The starting design is a 123-residue nanobody against a recombinase domain-containing protein, of which the sequence here may be a single domain.

Target: MEAATEAILQFLVNKRYIGRRHFPEKKLISSRTKWLSKEERRAFEKEYKTLLSENYLTRTKKRTGKGTEWHIALNPRKIREIYEVL

Starting nanobody: EVQLVESGGRLVRTGGSLRLSCAASGFTFSDSDMGWFRQAPGKEREVVAAIYASDGTTTHASFVKGRFTISRDNAKNTVYLQMNSLKPEDTAVYYCAAYVKSPYYPGVEIRYWGQGTQVTVSS

In silico complex, binder last:
Amino acid sequence: MEAATEAILQFLVNKRYIGRRHFPEKKLISSRTKWLSKEERRAFEKEYKTLLSENYLTRTKKRTGKGTEWHIALNPRKIREIYEVL
Amino acid sequence: EVQLVESGGRLVRTGGSLRLSCAASGFTFSDSDMGWFRQAPGKEREVVAAIYASDGTTTHASFVKGRFTISRDNAKNTVYLQMNSLKPEDTAVYYCAAYVKSPYYPGVEIRYWGQGTQVTVSS
């Protein structure tokens, strides 16, 4: 598991963004990927797409003052699998 | 003025241990994400470890995982890198880095570097 993916999942667990409680996706990804090289970023992006397609994360669009932004939470049906890899 | 001052780099034998320190000043340390980078001669600077202010999460590059540990002490405005099981390939200048929130541009962070501290691991 990529370090940035682990940092994102750990944040969502630590702050309890599970189920209906969502956090701005762009803000979290930006914060946790700022240290990465281009190659590490590509590896992270590939792994992150898999988390979405396999429903480890849930995503919702939310209107804000800056337009529409995606927000994410951990899927409660996947929590045990997430804990096993953290 | 933002300042990051690394210390603790020295010559050590393979298998040895070393603790680096980075004293920070001139910004709100407890709100800033911190990291350690390294640069060996002729190579690009690479991230070693990072620690996130929002939740205390740490990350470590795969090449140091299990051997190095980043930590911070907000009371002392200091970030540390504990380096165990050192190898000759860990020989590099180690840099402390901080992402500091801009006082002039909301939502912008500026990355600052220390001067670096030399770590040399002999066979």

All structures and outcomes here are computed predictions, and no binding has been measured. Residues are numbered sequentially along each chain, not by an antibody scheme.

The nanobody sits on a mostly helical surface. Its Phe37, Val47, Ala50, Tyr52 and Tyr99 gather around Trp35, in a target loop. Binder Asp33 and Glu109 form salt bridges with target Lys34, binder Asp55 with target Arg32, and binder Lys65 with target Glu6. In CDR2, Ser54 hydrogen-bonds to target Arg32, while Thr57 and Thr59 rest along the target helix bearing Ala3, Ala7 and Gln10. This is the current lead, and each new design is made from whichever leads at the time.

## Positions 52 and 111

How would you describe the impact on binding of Tyr52 to Leu with Arg111 to Lys? Strongly negative, the prediction says.

In the lead, CDR2's Tyr52 lies against target Ala7, Arg32 and Trp35 and hydrogen-bonds to Trp35, while CDR3's Arg111 only grazes target Lys34. The variant cannot be placed reliably on the target. Losing the ring is the likelier cause, though the mutations are not separated.

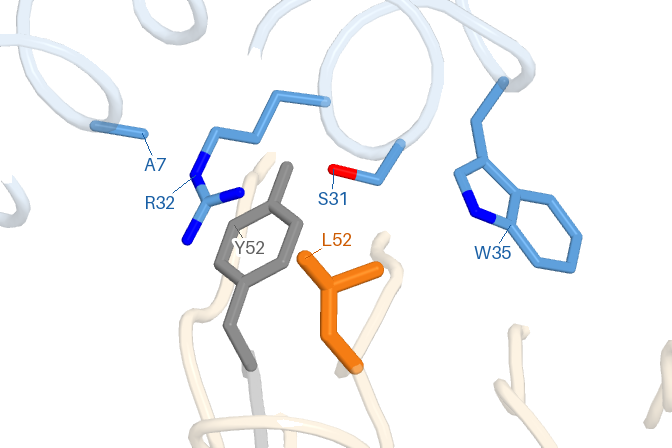
Tyr52 to Leu, with the old side chain gray, the new one orange, and target Ala7, Ser31, Arg32 and Trp35 blue. The close-ups each come from a single predicted structure, whose polar contacts are dashed; some don't hold up in repeat predictions, and the text doesn't count them.

## Position 57

Does Thr57 to Val sacrifice binding strength? No, predicted strength improves greatly, and this becomes the current lead.

Valine keeps threonine's contacts with target Ala7 and Gln10, although binder Asp55 loses a hydrogen bond to target Asn14. The mutation trades a hydroxyl for a methyl, which probably suits the nonpolar surface at Ala7 better.

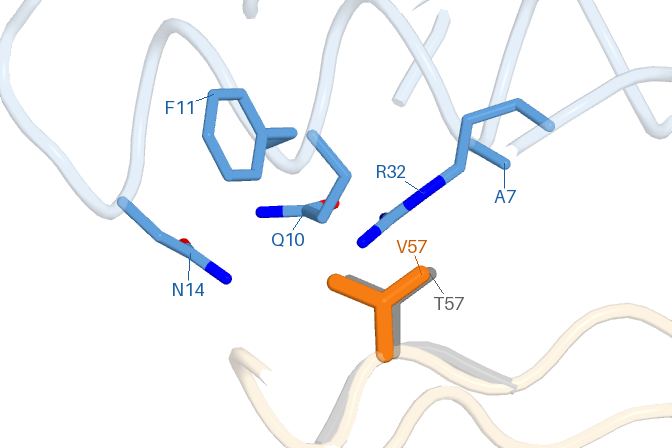
Thr57 to Val beside target Ala7, Gln10 and Asn14.

## Position 52

Is the Tyr52 to Gly variant likely to gain or lose affinity? It is predicted to lose a great deal.

In the current lead, Tyr52 rests on target Arg32 and Trp35, hydrogen-bonding to Trp35 and to the Arg32 backbone. Glycine has no side chain to offer, and no dependable binding position emerges. Both the missing ring and a floppier CDR2 may contribute.

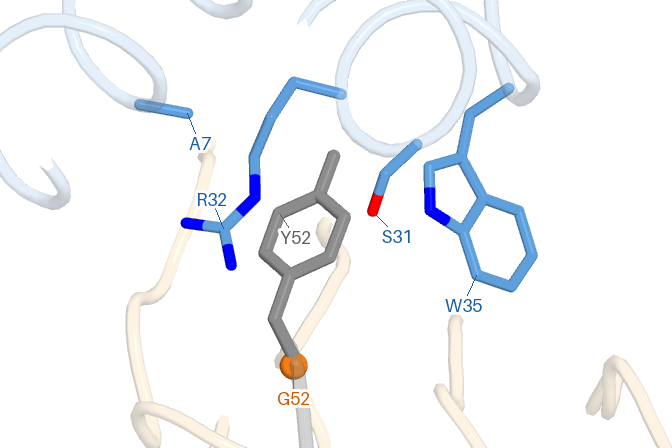
Tyr52 to Gly, overlaid on the earlier pose, with target Ala7, Arg32 and Trp35.

## Positions 33 and 34

Would Asp33 to Glu with Met34 to Ile make a stronger or a weaker candidate? Much weaker, as modelled.

Both lie in CDR1. Glutamate keeps aspartate's packing and salt bridge with target Lys34, and isoleucine, like methionine, hardly reaches target Trp35. Binder Tyr52 gains contact with target Ala7 but loses its hydrogen bond to Trp35, which binder Ala97 now touches. These small shifts do not explain so large a loss.

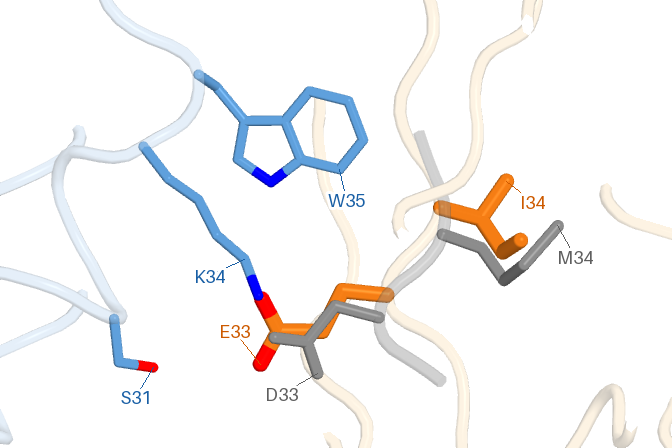
Asp33 to Glu and Met34 to Ile near target Ser31, Lys34 and Trp35.

## Positions 54 and 99

What impact would you expect from Ser54 to Asn with Tyr99 to Phe? A negative one, by the prediction.

Asparagine keeps serine's hydrogen bond to target Arg32 and adds a backbone hydrogen bond with target Lys15. In CDR3, phenylalanine still lies against target Lys34 and Trp35 but lacks the hydroxyl that bonds to the Lys34 backbone. Binder Tyr52 also loses its bond to Trp35. Neither mutation can be singled out.

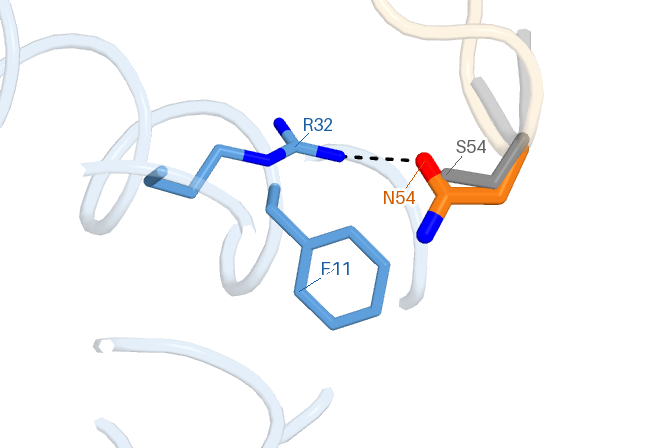
Ser54 to Asn beside target Phe11 and Arg32.

## Position 99

Does Tyr99 to Gln sacrifice binding strength? No, computed strength is about the same, and the lead keeps its tyrosine.

Glutamine still leans on target Lys34 and Trp35 but drops the hydrogen bond to the Lys34 backbone. Binder Arg111 now bonds to that backbone and touches Trp35, perhaps compensating. Binder Tyr52 again loses its bond to Trp35, suggesting that this bond is dispensable.

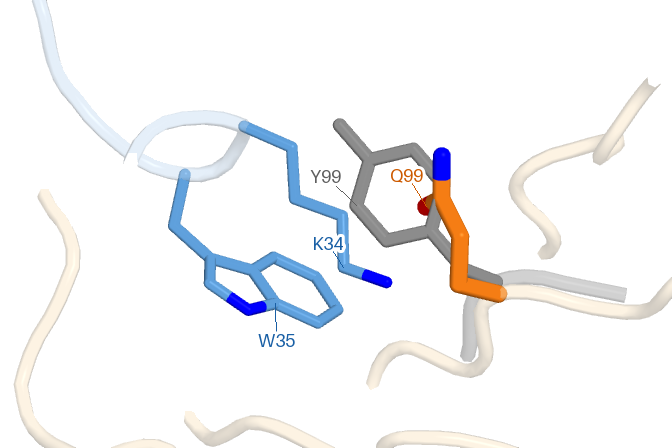
Tyr99 to Gln beside target Lys34 and Trp35.

## Position 54

Is Ser54 to Pro likely to gain or lose affinity? A large loss is predicted.

Serine's hydrogen bond to target Arg32 disappears, and proline makes no lasting contact. At target Trp35, binder Ala97 gains a contact and binder Tyr52 loses its hydrogen bond. Besides depriving Arg32 of a polar partner, proline's rigid ring may distort CDR2.

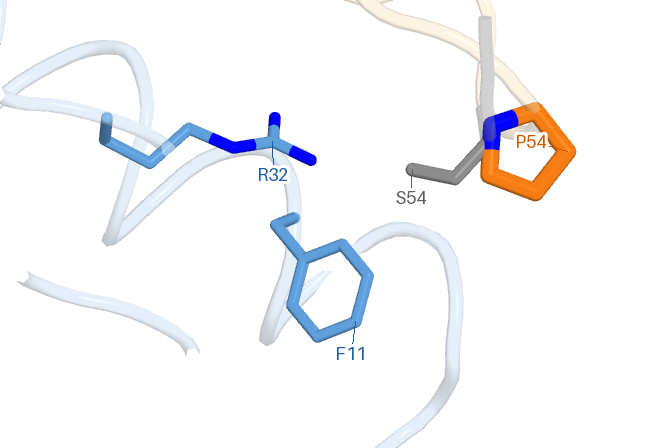
Ser54 to Pro near target Phe11 and Arg32.

## Position 99 again

Would the Tyr99 to Arg variant be a stronger or a weaker candidate? Far weaker, the prediction suggests.

Arginine still touches target Lys34 and Trp35, but it loses tyrosine's hydrogen bond and sets a positive charge beside the lysine. Binder Asp33 loses its packing and salt bridge there, and binder Tyr52 its bond to Trp35. Charge repulsion plausibly outweighs the new Trp35 contacts made by binder Ala97 and Arg111.

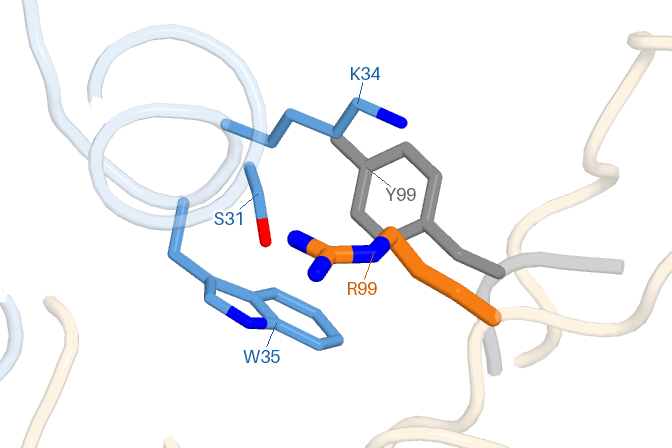
Tyr99 to Arg with target Ser31, Lys34 and Trp35.

## Positions 54 and 59

How would you describe the impact of Ser54 to Arg with Thr59 to Asn? Sharply negative, as computed.

The lead's Ser54 bonds to target Arg32, and its Thr59 rests on target Ala3 and Ala7. The variant finds no convincing fit. Arginine may repel Arg32, and polar asparagine may suit the alanines poorly, so either could be responsible.

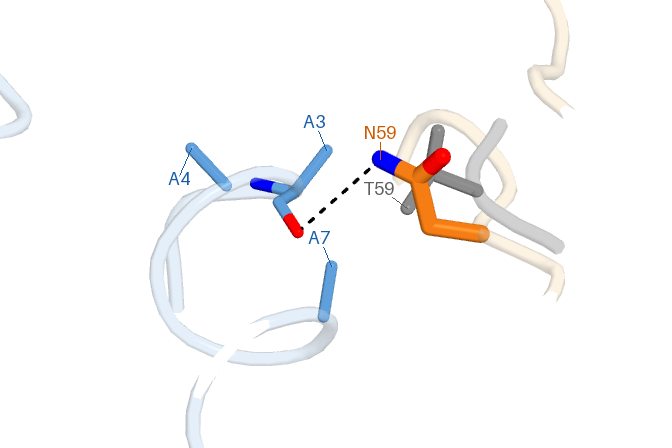
Thr59 to Asn with target Ala3, Ala4 and Ala7.

## Positions 33 and 52

Does Asp33 to Glu with Tyr52 to Gln sacrifice binding strength? Yes, much of the predicted strength goes.

In the lead, these positions hold target Lys34 by charge and target Arg32 and Trp35 with a ring. The variant's placement is too uncertain to read contacts from. The result fits a need for an aromatic at 52, though the glutamate may also cost something.

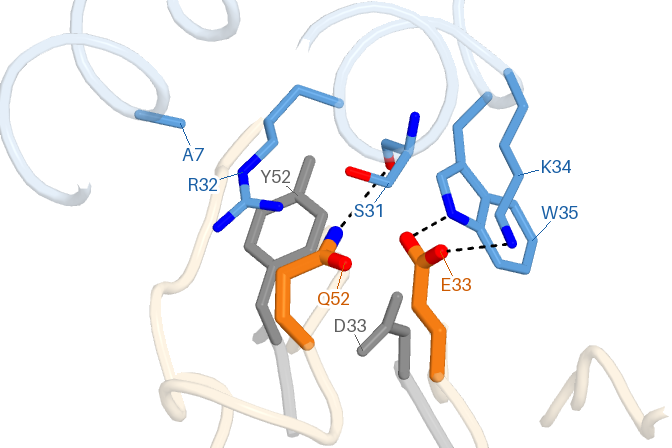
Tyr52 to Gln and Asp33 to Glu with target Arg32, Lys34 and Trp35.

## Positions 52 and 54

Is Tyr52 to Trp with Ser54 to Asp likely to gain or lose affinity? A gain is predicted, and both mutations join Val57 in the current lead.

Tryptophan keeps the packing against target Arg32 and Trp35, reaches target Ala7, and replaces tyrosine's hydrogen bonds with one to the target's Ser31 backbone. Aspartate turns serine's hydrogen bond with Arg32 into a salt bridge and adds a backbone hydrogen bond with target Lys15. Binder Ala97 and Arg111 now touch Trp35, and Arg111 bonds to the target's Lys34 backbone. The broader ring and the complementary charge may both help, but their shares are unknown.

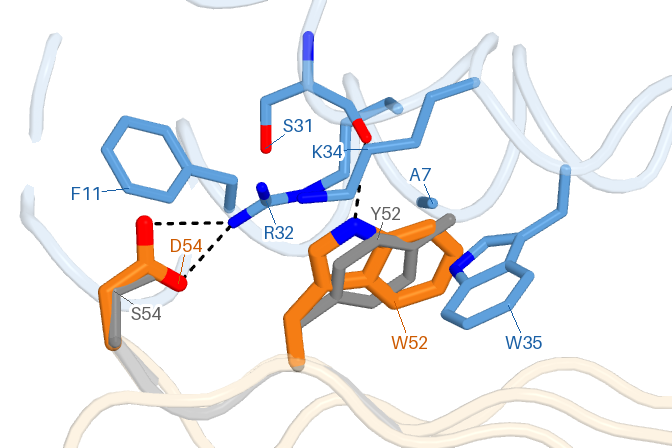
Tyr52 to Trp and Ser54 to Asp with target Ala7, Ser31, Arg32 and Trp35.

## Position 35

Would the Gly35 to Ala variant be a stronger or a weaker candidate? Stronger, by the prediction, and it becomes the current lead.

Glycine at this CDR1 position scarcely meets target Trp35, whereas alanine sits against it. The added methyl probably fills a small gap beside the ring.

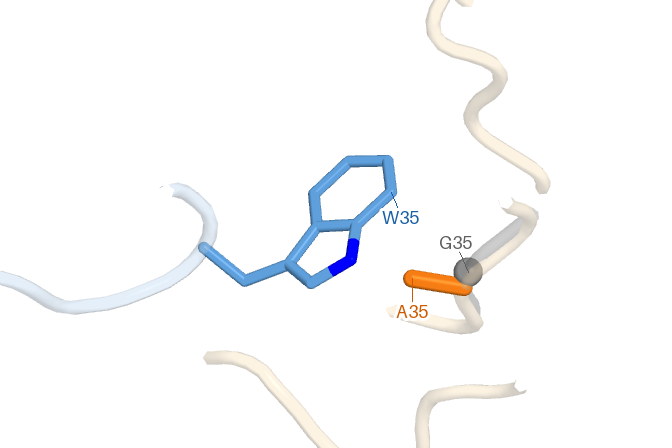
Binder Gly35 to Ala beside target Trp35.

## Another look at position 99

What impact does Tyr99 to Val have on binding? A negligible one, as modelled, so the lead is unchanged.

Valine keeps contact with target Lys34 and Trp35 without tyrosine's hydrogen bond. Binder Val47 gains contact with Trp35, binder Asp33 stops packing against Lys34, and binder Lys65 loses its salt bridge to target Glu6. Position 99 seems to need neither the ring nor the hydroxyl.

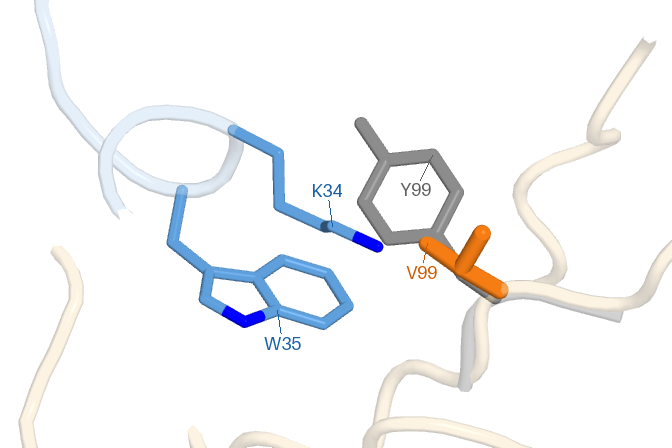
Tyr99 to Val beside target Lys34 and Trp35.

## Position 35 again

Does Ala35 to Gln sacrifice binding strength? Yes, predicted strength falls steeply.

Alanine fits against target Trp35, but with glutamine no reliable complex is predicted. A space that suits a methyl is probably too tight for a long, polar side chain.

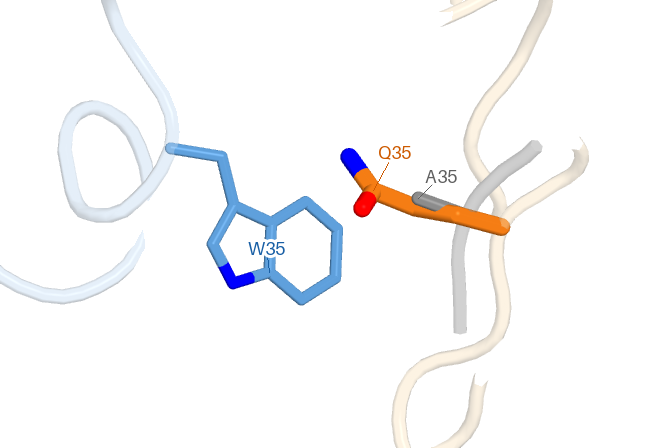
Binder Ala35 to Gln with target Trp35.

## Positions 55 and 59

Is Asp55 to Gln with Thr59 to Phe likely to gain or lose affinity? A heavy loss is expected.

The nanobody shifts on the target. Position 55 gives up target Phe11 and its salt bridge to Arg32, touching Asn14 instead. Position 59 leaves target Ala3 and Ala7 for Trp35, Leu36 and Glu40. Binder Val47 gains contact with Trp35 as binder Ala35 loses it, and binder Asp33 and Asp54 lose, respectively, packing against target Lys34 and the bond to target Lys15. Lost charge, added bulk or both could drive the move.

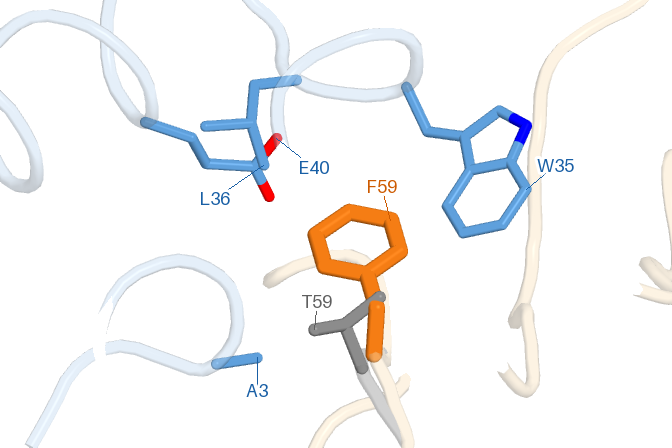
Thr59 to Phe, with the old binder overlaid on the new pose, near target Ala3, Trp35, Leu36 and Glu40.

## Position 98

Would the Ala98 to Trp variant be a stronger or a weaker candidate? Much weaker, as computed.

This CDR3 alanine only brushes target Trp35, and tryptophan makes no consistent target contact, though binder Val47 now reaches Trp35. The contacts leave the loss unexplained, but the large ring may disturb the nanobody's own packing.

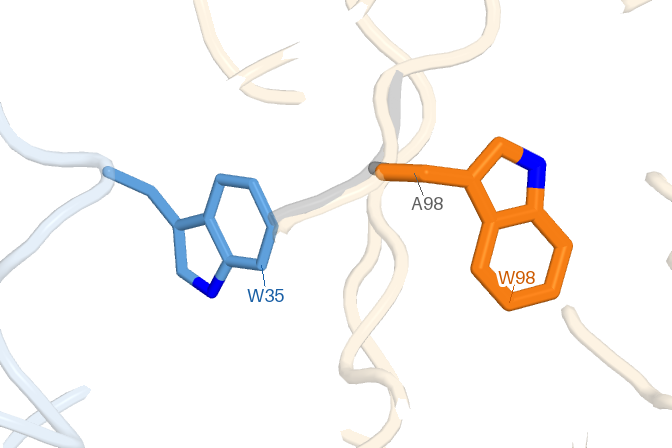
Ala98 to Trp with target Trp35.

## Position 57 again

How would you describe the impact of Val57 to Ala? Negligible, the prediction says, and the lead keeps valine.

Alanine retains contact with target Gln10 but not Ala7, while binder Asp55 regains its hydrogen bond to target Asn14. These changes may offset each other, and being nonpolar may matter more here than size.

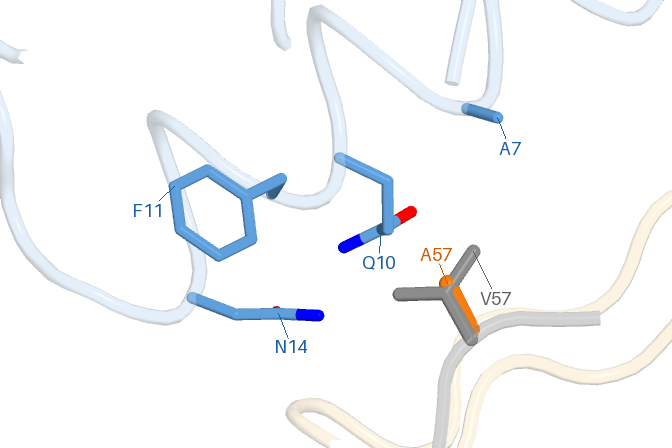
Val57 to Ala beside target Ala7, Gln10 and Asn14.

## The best design and its lessons

The best design carries Gly35 to Ala, Tyr52 to Trp, Ser54 to Asp and Thr57 to Val. Its interface is modelled with confidence, and it is predicted to bind far better than the start.

Final nanobody: EVQLVESGGRLVRTGGSLRLSCAASGFTFSDSDMAWFRQAPGKEREVVAAIWADDGVTTHASFVKGRFTISRDNAKNTVYLQMNSLKPEDTAVYYCAAYVKSPYYPGVEIRYWGQGTQVTVSS

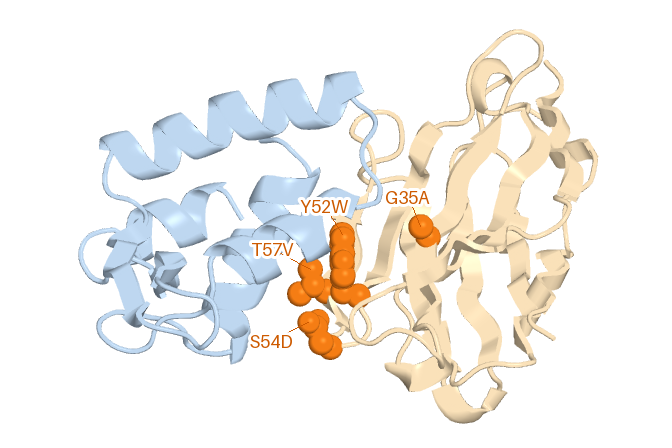
The final complex, with the target pale blue, the binder pale orange, and side chains that differ from the start as orange spheres.

The predictions favor a binder that encloses target Trp35, with a large aromatic at position 52 and alanine at 35, supported by binder Phe37, Ala50, Ala97 and Arg111. They favor acidic partners for the target's positive charges: binder Asp54 and Asp55 for Arg32, and binder Asp33 and Glu109 for Lys34. Along the target helix, binder position 57 does best small and nonpolar, beside Thr59. Position 99 accepts uncharged tyrosine, glutamine or valine.

On the binder, the predictions argue against removing the ring at 52, proline at 54, arginine at 99, and bulky side chains at 35 or 98. Glutamate at 33, arginine at 54 and replacements at 55 or 59 also call for caution, though their predicted losses come only from paired mutations.